Engineer: How does a small helical binder grip a site mixing greasy, polar and charged side chains across strands and loops? The target is a DUF3168 domain-containing protein from Mycetocola.

Target sequence: MGRVEFPDSEVMVTDFLKTRVEGDAAAFVPKVIPPRFIQIMRVGGAADNRAVETVSISWTAWGKSKADASAAAQKLRSVFLNDYSAMPLVRGLTEVTGPYFDPDPDTGRARYSGQVSLRVRGKRII

Starting binder, 64 residues: SELERLIEQVKSEPFDENSEKILEELKKIIESGDEKAKQVAHRYHVRALQKLQRLRAKEEEEKQ

Predicted starting complex, target first:
């Protein structure tokens, strides 16, 4: 078996989301949070073996209102559940926690959060 | 309970003095707690990581 490297899962997921949901997606929360914004954060994970890792990904979706944030969260959830295989290295997805109301403690802005677990294959590098 | 105390520490300010210890304790519950405790610990582990990330971003801005 050749050498493998696992992808940057935050970059991989944010890139996947940018073409599929409204609003920006990033690993860090900007100083000024847009009306629709998604933070993606890897919150855990371990290699199952040299070729596959299991990665825990938290997502948080801000909206203009509670209803708007809820709609954003449900759209994001739908994209994960239906489209995760568009990420070529992702072998599977399990929903750990569905959307829950999680208002921003800094600003009070409406947002919903959830968590998925991804099985990710390493990319062969030589 | 210990989980309830960790939750209050994540919510309270200042957080930064004990953030590594809080993160470590939440991680232990995630790895070995019962299923309900694991779900709650996951949520607050994420909130703690987000809070720490935002605190560090504010500190970087203040240095400029």
């Amino acid at each position: 078996m050749g050498r493998v490297e696992f992808p940057d899962s935050e970059v991989m997921v944010t890139d996947f989301l940018k073409t599929r949901v409204e609003g920006d997606a990033a690993a860090f929360v900007p100083k000024v949070i847009p009306p629709r914004f998604i933070q993606i954060m890897r919150v855990g994970g371990a290699a199952d073996n040299r070729a596959v890792e299991t990665v825990s990904i938290s997502w948080t979706a801000w909206g203009k209102s509670k209803a708007d944030a809820s709609a954003a969260a449900q759209k994001l959830r739908s994209v994960f559940l239906n489209d995760y295989s568009a990420m070529p290295l992702v072998r599977g997805l399990t929903e750990v926690t569905g959307p829950y109301f999680d208002p921003d403690p800094d600003t009070g802005r409406a947002r919903y959060s959830g968590q998925v677990s991804l099985r990710v294959r390493g990319k062969r590098i030589i | 309970s210990e989980l309830e105390r960790l939750i209050e520490q994540v919510k309270s300010e200042p957080f930064d003095e004990n953030s590594e210890k809080i993160l470590e304790e939440l991680k232990k519950i995630i790895e070995s707690g019962d299923e309900k405790a694991k779900q709650v610990a996951h949520r607050y582990h994420v909130r703690a990581l987000q809070k720490l990330q935002r605190l560090r971003a504010k500190e970087e801005e203040e240095k400029q």

Analyst: It must cover hydrophobic surface while giving buried polar groups partners. Every structure and outcome here is a prediction, with no measured affinity behind it.

Engineer: The starting binder has no reliable pose, so its contacts are unknown. Should swapping its glutamine 9 to arginine and leucine 49 to tyrosine keep, gain or lose binding?

Analyst: Likely gain, so this becomes the parent sequence. Tyr49, on helix 3, rests against target Met41 and Val43, while Arg9, on helix 1, finds no lasting partner. The ring plausibly covers that greasy patch, though neither swap is isolated.

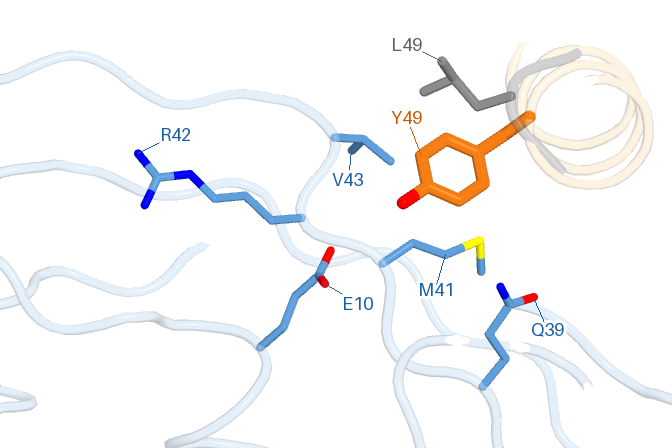
Leucine 49 to tyrosine near target Met41 and Val43, with the old side chain gray, the new orange and target residues blue. Here and below, any dashes link polar atoms that lie close in one sampled model; the discussion ignores those that don't recur across predictions.

Engineer: Binder Val46, on helix 3, touches target Met41. Is valine 46 to phenylalanine a predicted improvement?

Analyst: No, a large step backward, leaving no reliable pose. The ring may be too bulky here.

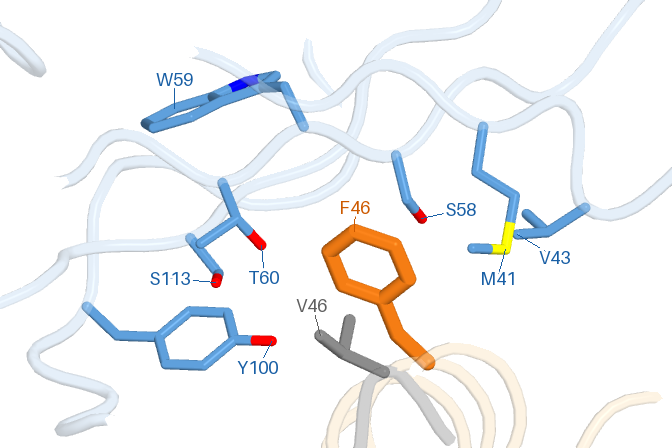
Valine 46 to phenylalanine near target Met41, Thr60 and Tyr100.

Engineer: Binder Lys27, on helix 2, grazes target Val43 and Gly44. Is lysine 27 to methionine favourable?

Analyst: Strongly favourable in the prediction, and carried forward. Met27 settles against target Val43, which probably prefers an uncharged, greasy neighbour. Elsewhere, binder Glu61 gains a salt bridge to target Lys31.

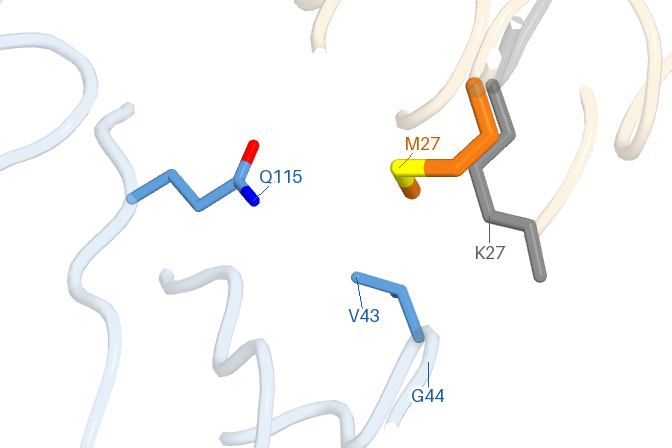
Lysine 27 to methionine near target Val43 and Gly44.

Engineer: On helix 3, Lys38 touches target Val96, Tyr44 has no stable partner, and Arg54 pairs with target Asp106. Is binding gained or reduced with lysine 38 to leucine, tyrosine 44 to tryptophan and arginine 54 to lysine?

Analyst: Gained, as modelled, and all three join the parent sequence. Leu38 only brushes target Val96 and Thr97, Trp44 remains unpartnered, and Lys54 keeps the salt bridge. Binder Val46 registers contact with target Met41, while binder His42 gains packing against target Thr97 but loses a hydrogen bond to the Gly114 backbone. No single cause stands out.

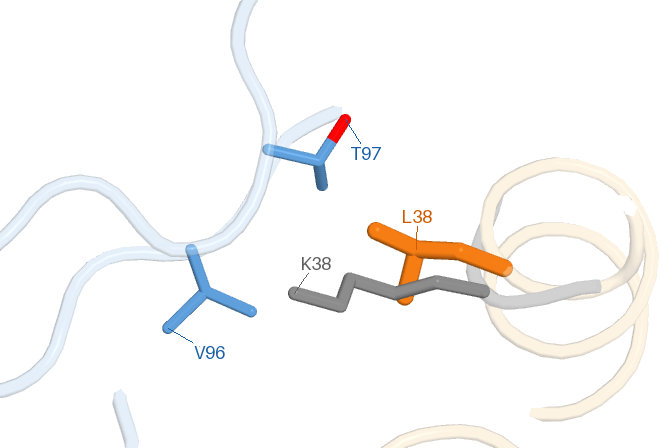
Lysine 38 to leucine near target Val96 and Thr97.

Engineer: Along that helix, Gln39 touches target Tyr100 and Lys54 pairs with target Asp106. Arg47 pairs with target Asp102, bonds to the Pro103 backbone and touches Pro105, close to positively charged Arg111. Is binding preserved with glutamine 39 to proline, arginine 47 to threonine and lysine 54 to histidine?

Analyst: No, predicted binding falls sharply, with no dependable pose. Proline may disrupt the helix, and both salt bridges probably go.

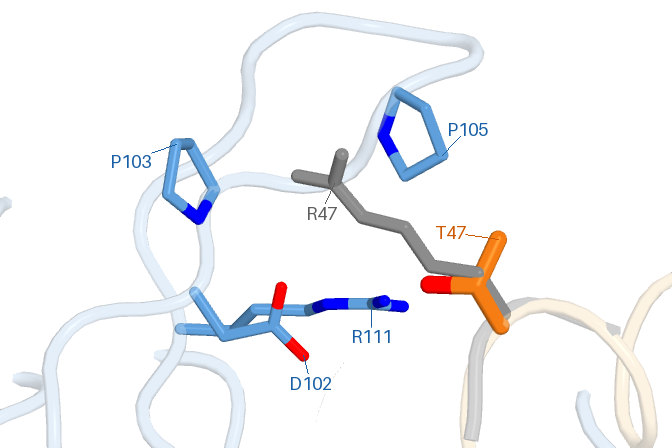
Arginine 47 to threonine, overlaid on the parent's pose, near target Asp102, Pro103, Pro105 and Arg111.

Engineer: Binder Gln39 touches target Tyr100, and binder His45 touches target Val43. What is expected from glutamine 39 to valine with histidine 45 to methionine?

Analyst: A large likely loss, and the placement becomes uncertain. Valine suits helices poorly and methionine lacks histidine's flat ring, so either could be responsible.

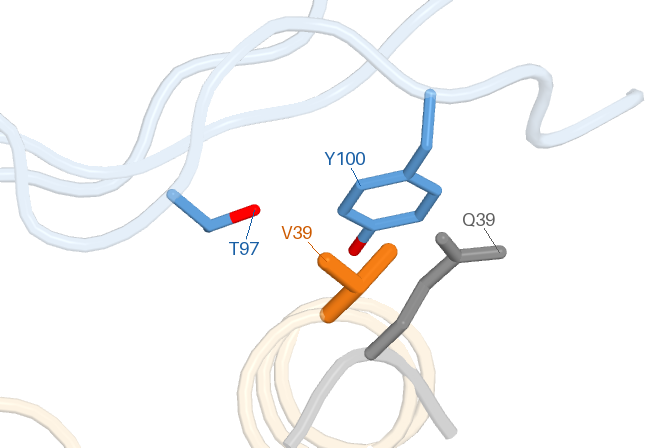
Glutamine 39 to valine, overlaid on the parent's pose, near target Thr97 and Tyr100.

Engineer: Binder Arg43 packs against target Tyr100, bonding to it through its own backbone, and also bonds to the Phe101 backbone and pairs with Asp102. Tyr49 covers target Met41 and Val43. Does arginine 43 to leucine with tyrosine 49 to isoleucine improve on the parent sequence?

Analyst: No, it is predicted to be far worse, without a settled pose. Leucine cannot supply arginine's polar side-chain contacts, and isoleucine may cover less of the patch.

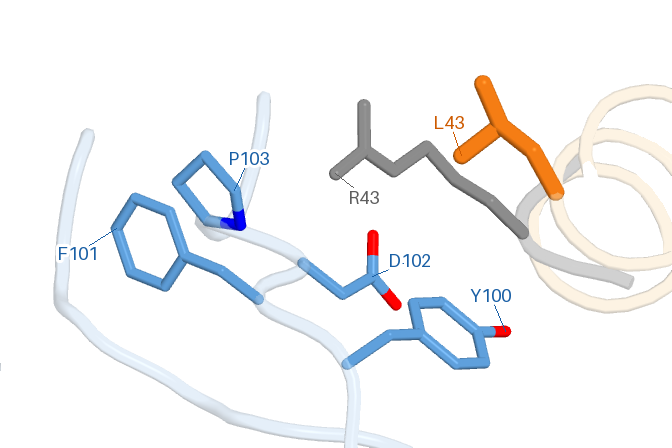
Arginine 43 to leucine near target Tyr100, Phe101 and Asp102.

Engineer: Binder Met27 meets target Val43, and Lys54 meets target Asp106. Is methionine 27 to arginine with lysine 54 to glutamate favourable or unfavourable?

Analyst: Very unfavourable in the model, which cannot place the binder reliably. Charge returns beside a greasy residue, and glutamate would probably repel the aspartate.

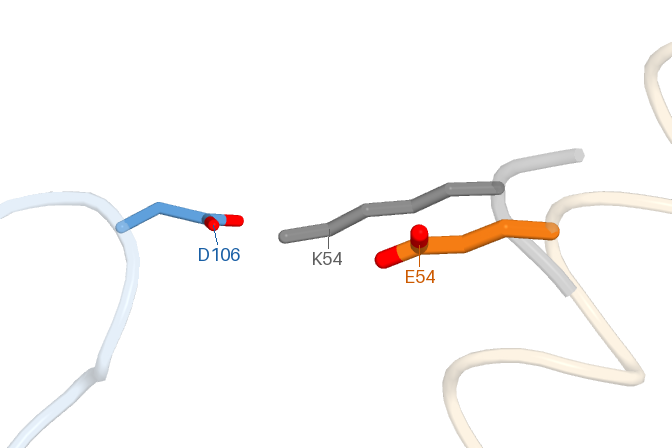
Lysine 54 to glutamate near target Asp106.

Engineer: Binder Gln50 hydrogen-bonds to the target's Gln39, Thr60 and Arg111. Is binding gained or reduced with glutamine 50 to arginine?

Analyst: Greatly reduced, by prediction, with no trustworthy pose. Glutamine both donates and accepts hydrogen bonds, whereas arginine's longer side chain only donates and may repel target Arg111.

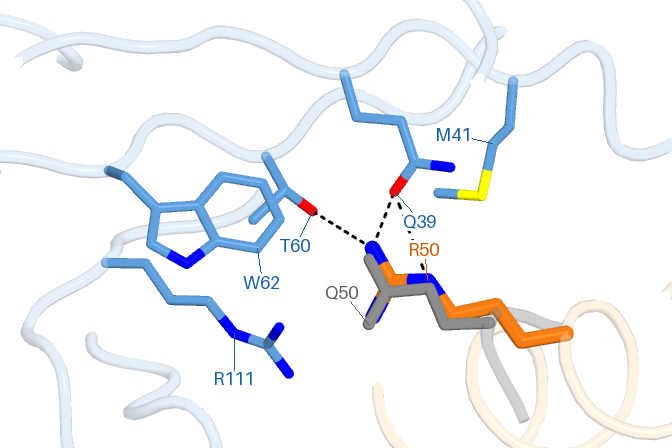
Glutamine 50 to arginine near target Gln39, Thr60 and Arg111.

Engineer: Binder His42 hydrogen-bonds to target Ser58, Tyr100 and Gln115, and packs against Thr97, Tyr100, Gly114 and Gln115. Does histidine 42 to asparagine preserve binding?

Analyst: No, computed binding drops steeply. Asn42 still touches target Thr97 and Tyr100 and bonds to Gln115, but the other contacts disappear. The smaller amide probably cannot span the site as the ring does.

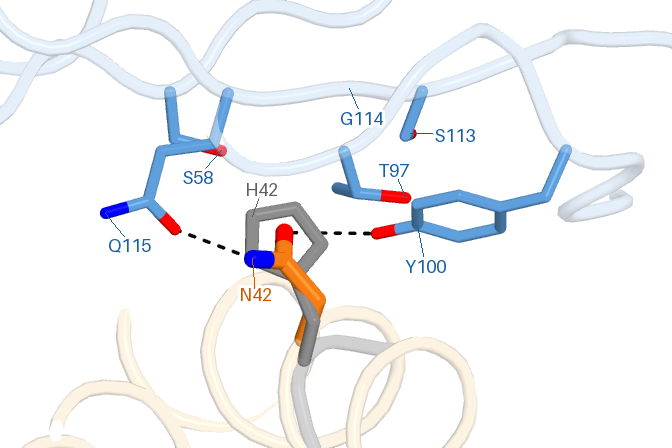
Histidine 42 to asparagine near target Ser58, Thr97, Tyr100 and Gln115.

Engineer: Binder Val46 and Tyr49 share target Met41, and Tyr49 also reaches Val43. Should valine 46 to serine with tyrosine 49 to glutamine keep, gain or lose binding?

Analyst: Likely lose, heavily, and no clear pose emerges. Polar replacements presumably cover that hydrophobic patch poorly.

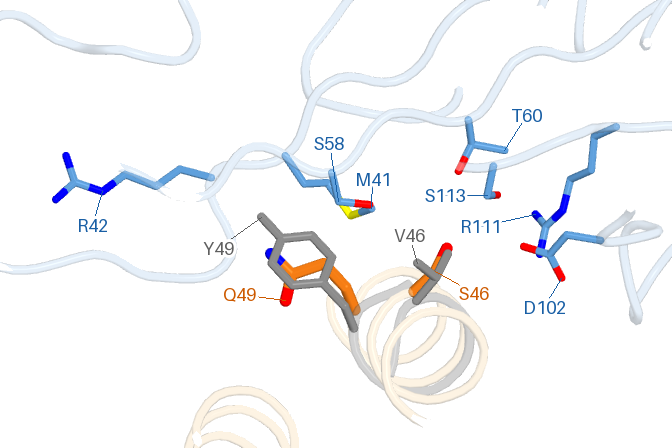
Valine 46 to serine and tyrosine 49 to glutamine near target Met41, Ser58 and Thr60.

Engineer: Binder Arg43 holds the target's Tyr100 loop, and Val46 touches target Met41. Gln53 bonds to the target's Ala27 backbone and Gln39, and leans on Phe28. Is combining arginine 43 to alanine, valine 46 to alanine and glutamine 53 to leucine an improvement?

Analyst: No, a major predicted setback, with the placement unresolved. The alanines likely leave gaps, and leucine's side chain cannot hydrogen-bond, but their effects are inseparable.

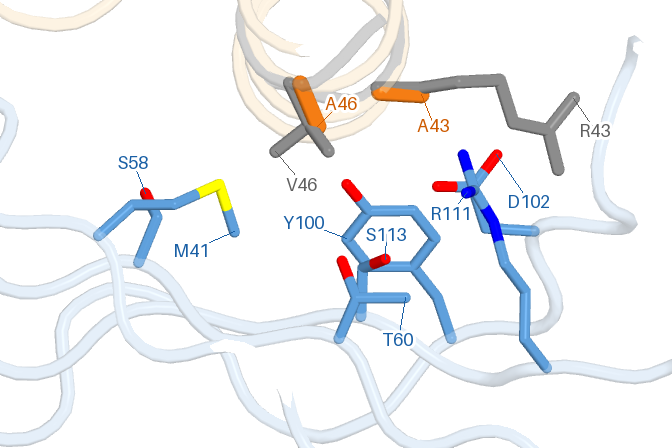
Arginine 43 to alanine and valine 46 to alanine, overlaid on the parent's pose, near target Met41, Tyr100 and Asp102.

Engineer: Binder His45 lies against target Val43. Is histidine 45 to arginine favourable?

Analyst: Highly unfavourable, as computed, with no firm pose. Since the methionine design also suffers, this spot may prefer a compact ring to a long chain.

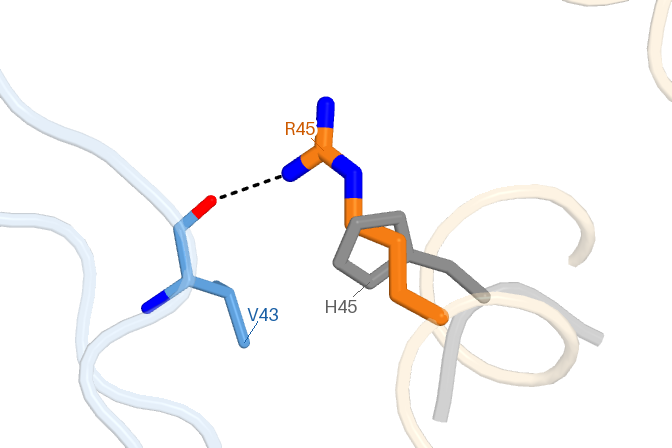
Histidine 45 to arginine near target Val43.

Engineer: Binder Tyr49 covers target Met41 and Val43, while Gln50 bonds to target Gln39, Thr60 and Arg111. Is binding gained or reduced with tyrosine 49 to phenylalanine and glutamine 50 to tryptophan?

Analyst: Much reduced in the prediction, and the pose is uncertain. Tryptophan may crowd the polar cluster, though tyrosine's missing hydroxyl could matter too.

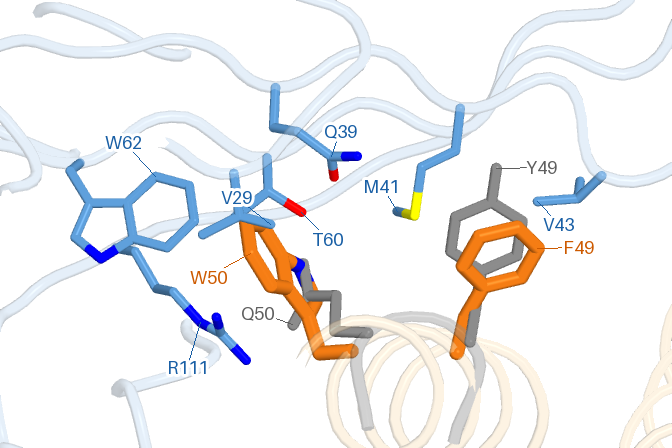
Glutamine 50 to tryptophan and tyrosine 49 to phenylalanine near target Gln39, Met41, Thr60 and Arg111.

Engineer: Binder Lys54 pairs with target Asp106. Is binding preserved on reverting lysine 54 to arginine?

Analyst: No, it is predicted to fall markedly. Arg54 still forms the salt bridge, so the contacts don't explain the preference for lysine.

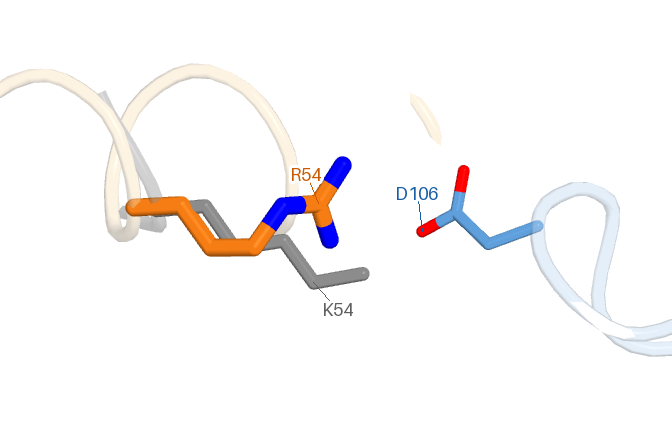
Lysine 54 to arginine near target Asp106.

Engineer: Binder Arg47 grips the target's Asp102 loop, Gln50 bonds to target Gln39, Thr60 and Arg111, and Gln53 meets target Ala27, Phe28 and Gln39. What is expected from arginine 47 to lysine, glutamine 50 to glutamate and glutamine 53 to asparagine?

Analyst: Likely a severe loss, with no convincing pose. Even these conservative swaps change reach or hydrogen-bond donors, which may unravel the network.

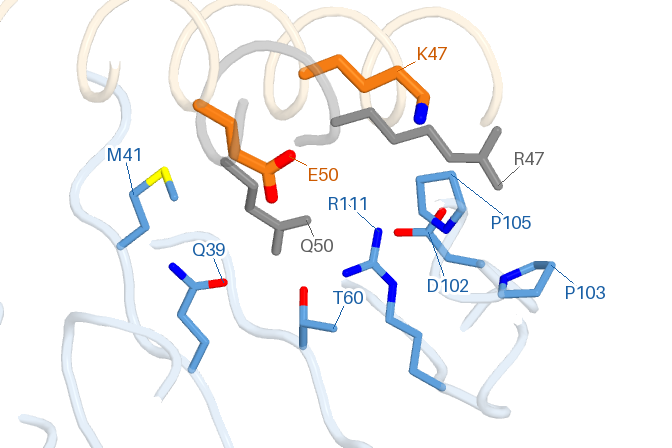
Glutamine 50 to glutamate and arginine 47 to lysine near target Gln39, Thr60, Asp102 and Arg111.

Engineer: Which design comes out best?

Analyst: The parent sequence carrying Arg9, Met27, Leu38, Trp44, Tyr49 and Lys54. Its predicted binding far exceeds the start's, and its interface is confidently modelled.

Final binder: SELERLIERVKSEPFDENSEKILEELMKIIESGDEKALQVAHRWHVRAYQKLQKLRAKEEEEKQ

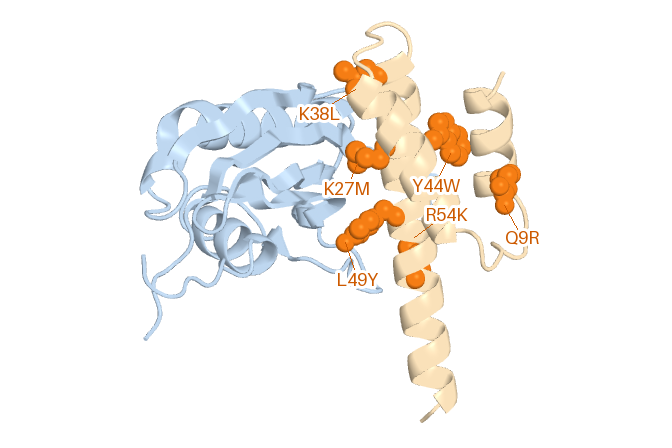
The final complex, with the target pale blue, the binder pale orange and side chains differing from the start as orange spheres.

Engineer: What does this target want from a binder?

Analyst: The predictions favor an interface carried mainly by helix 3. Over target Met41 and Val43, they favor compact Val46, the rings of His45 and Tyr49, and greasy Met27 from helix 2. Binder His42, Gln50 and Gln53 supply hydrogen bonds, and binder Gln39 rests against target Tyr100. Binder Arg43 and Arg47 meet target Asp102, Lys54 meets target Asp106, and Glu61 meets target Lys31.

They disfavor bulk at binder position 46, arginine at 45, 50 or 54, and asparagine at 42. Proline in the helix, charge at 27 and stripping polar contacts from 43, 47 or 53 also look risky, though that evidence comes largely from combined swaps.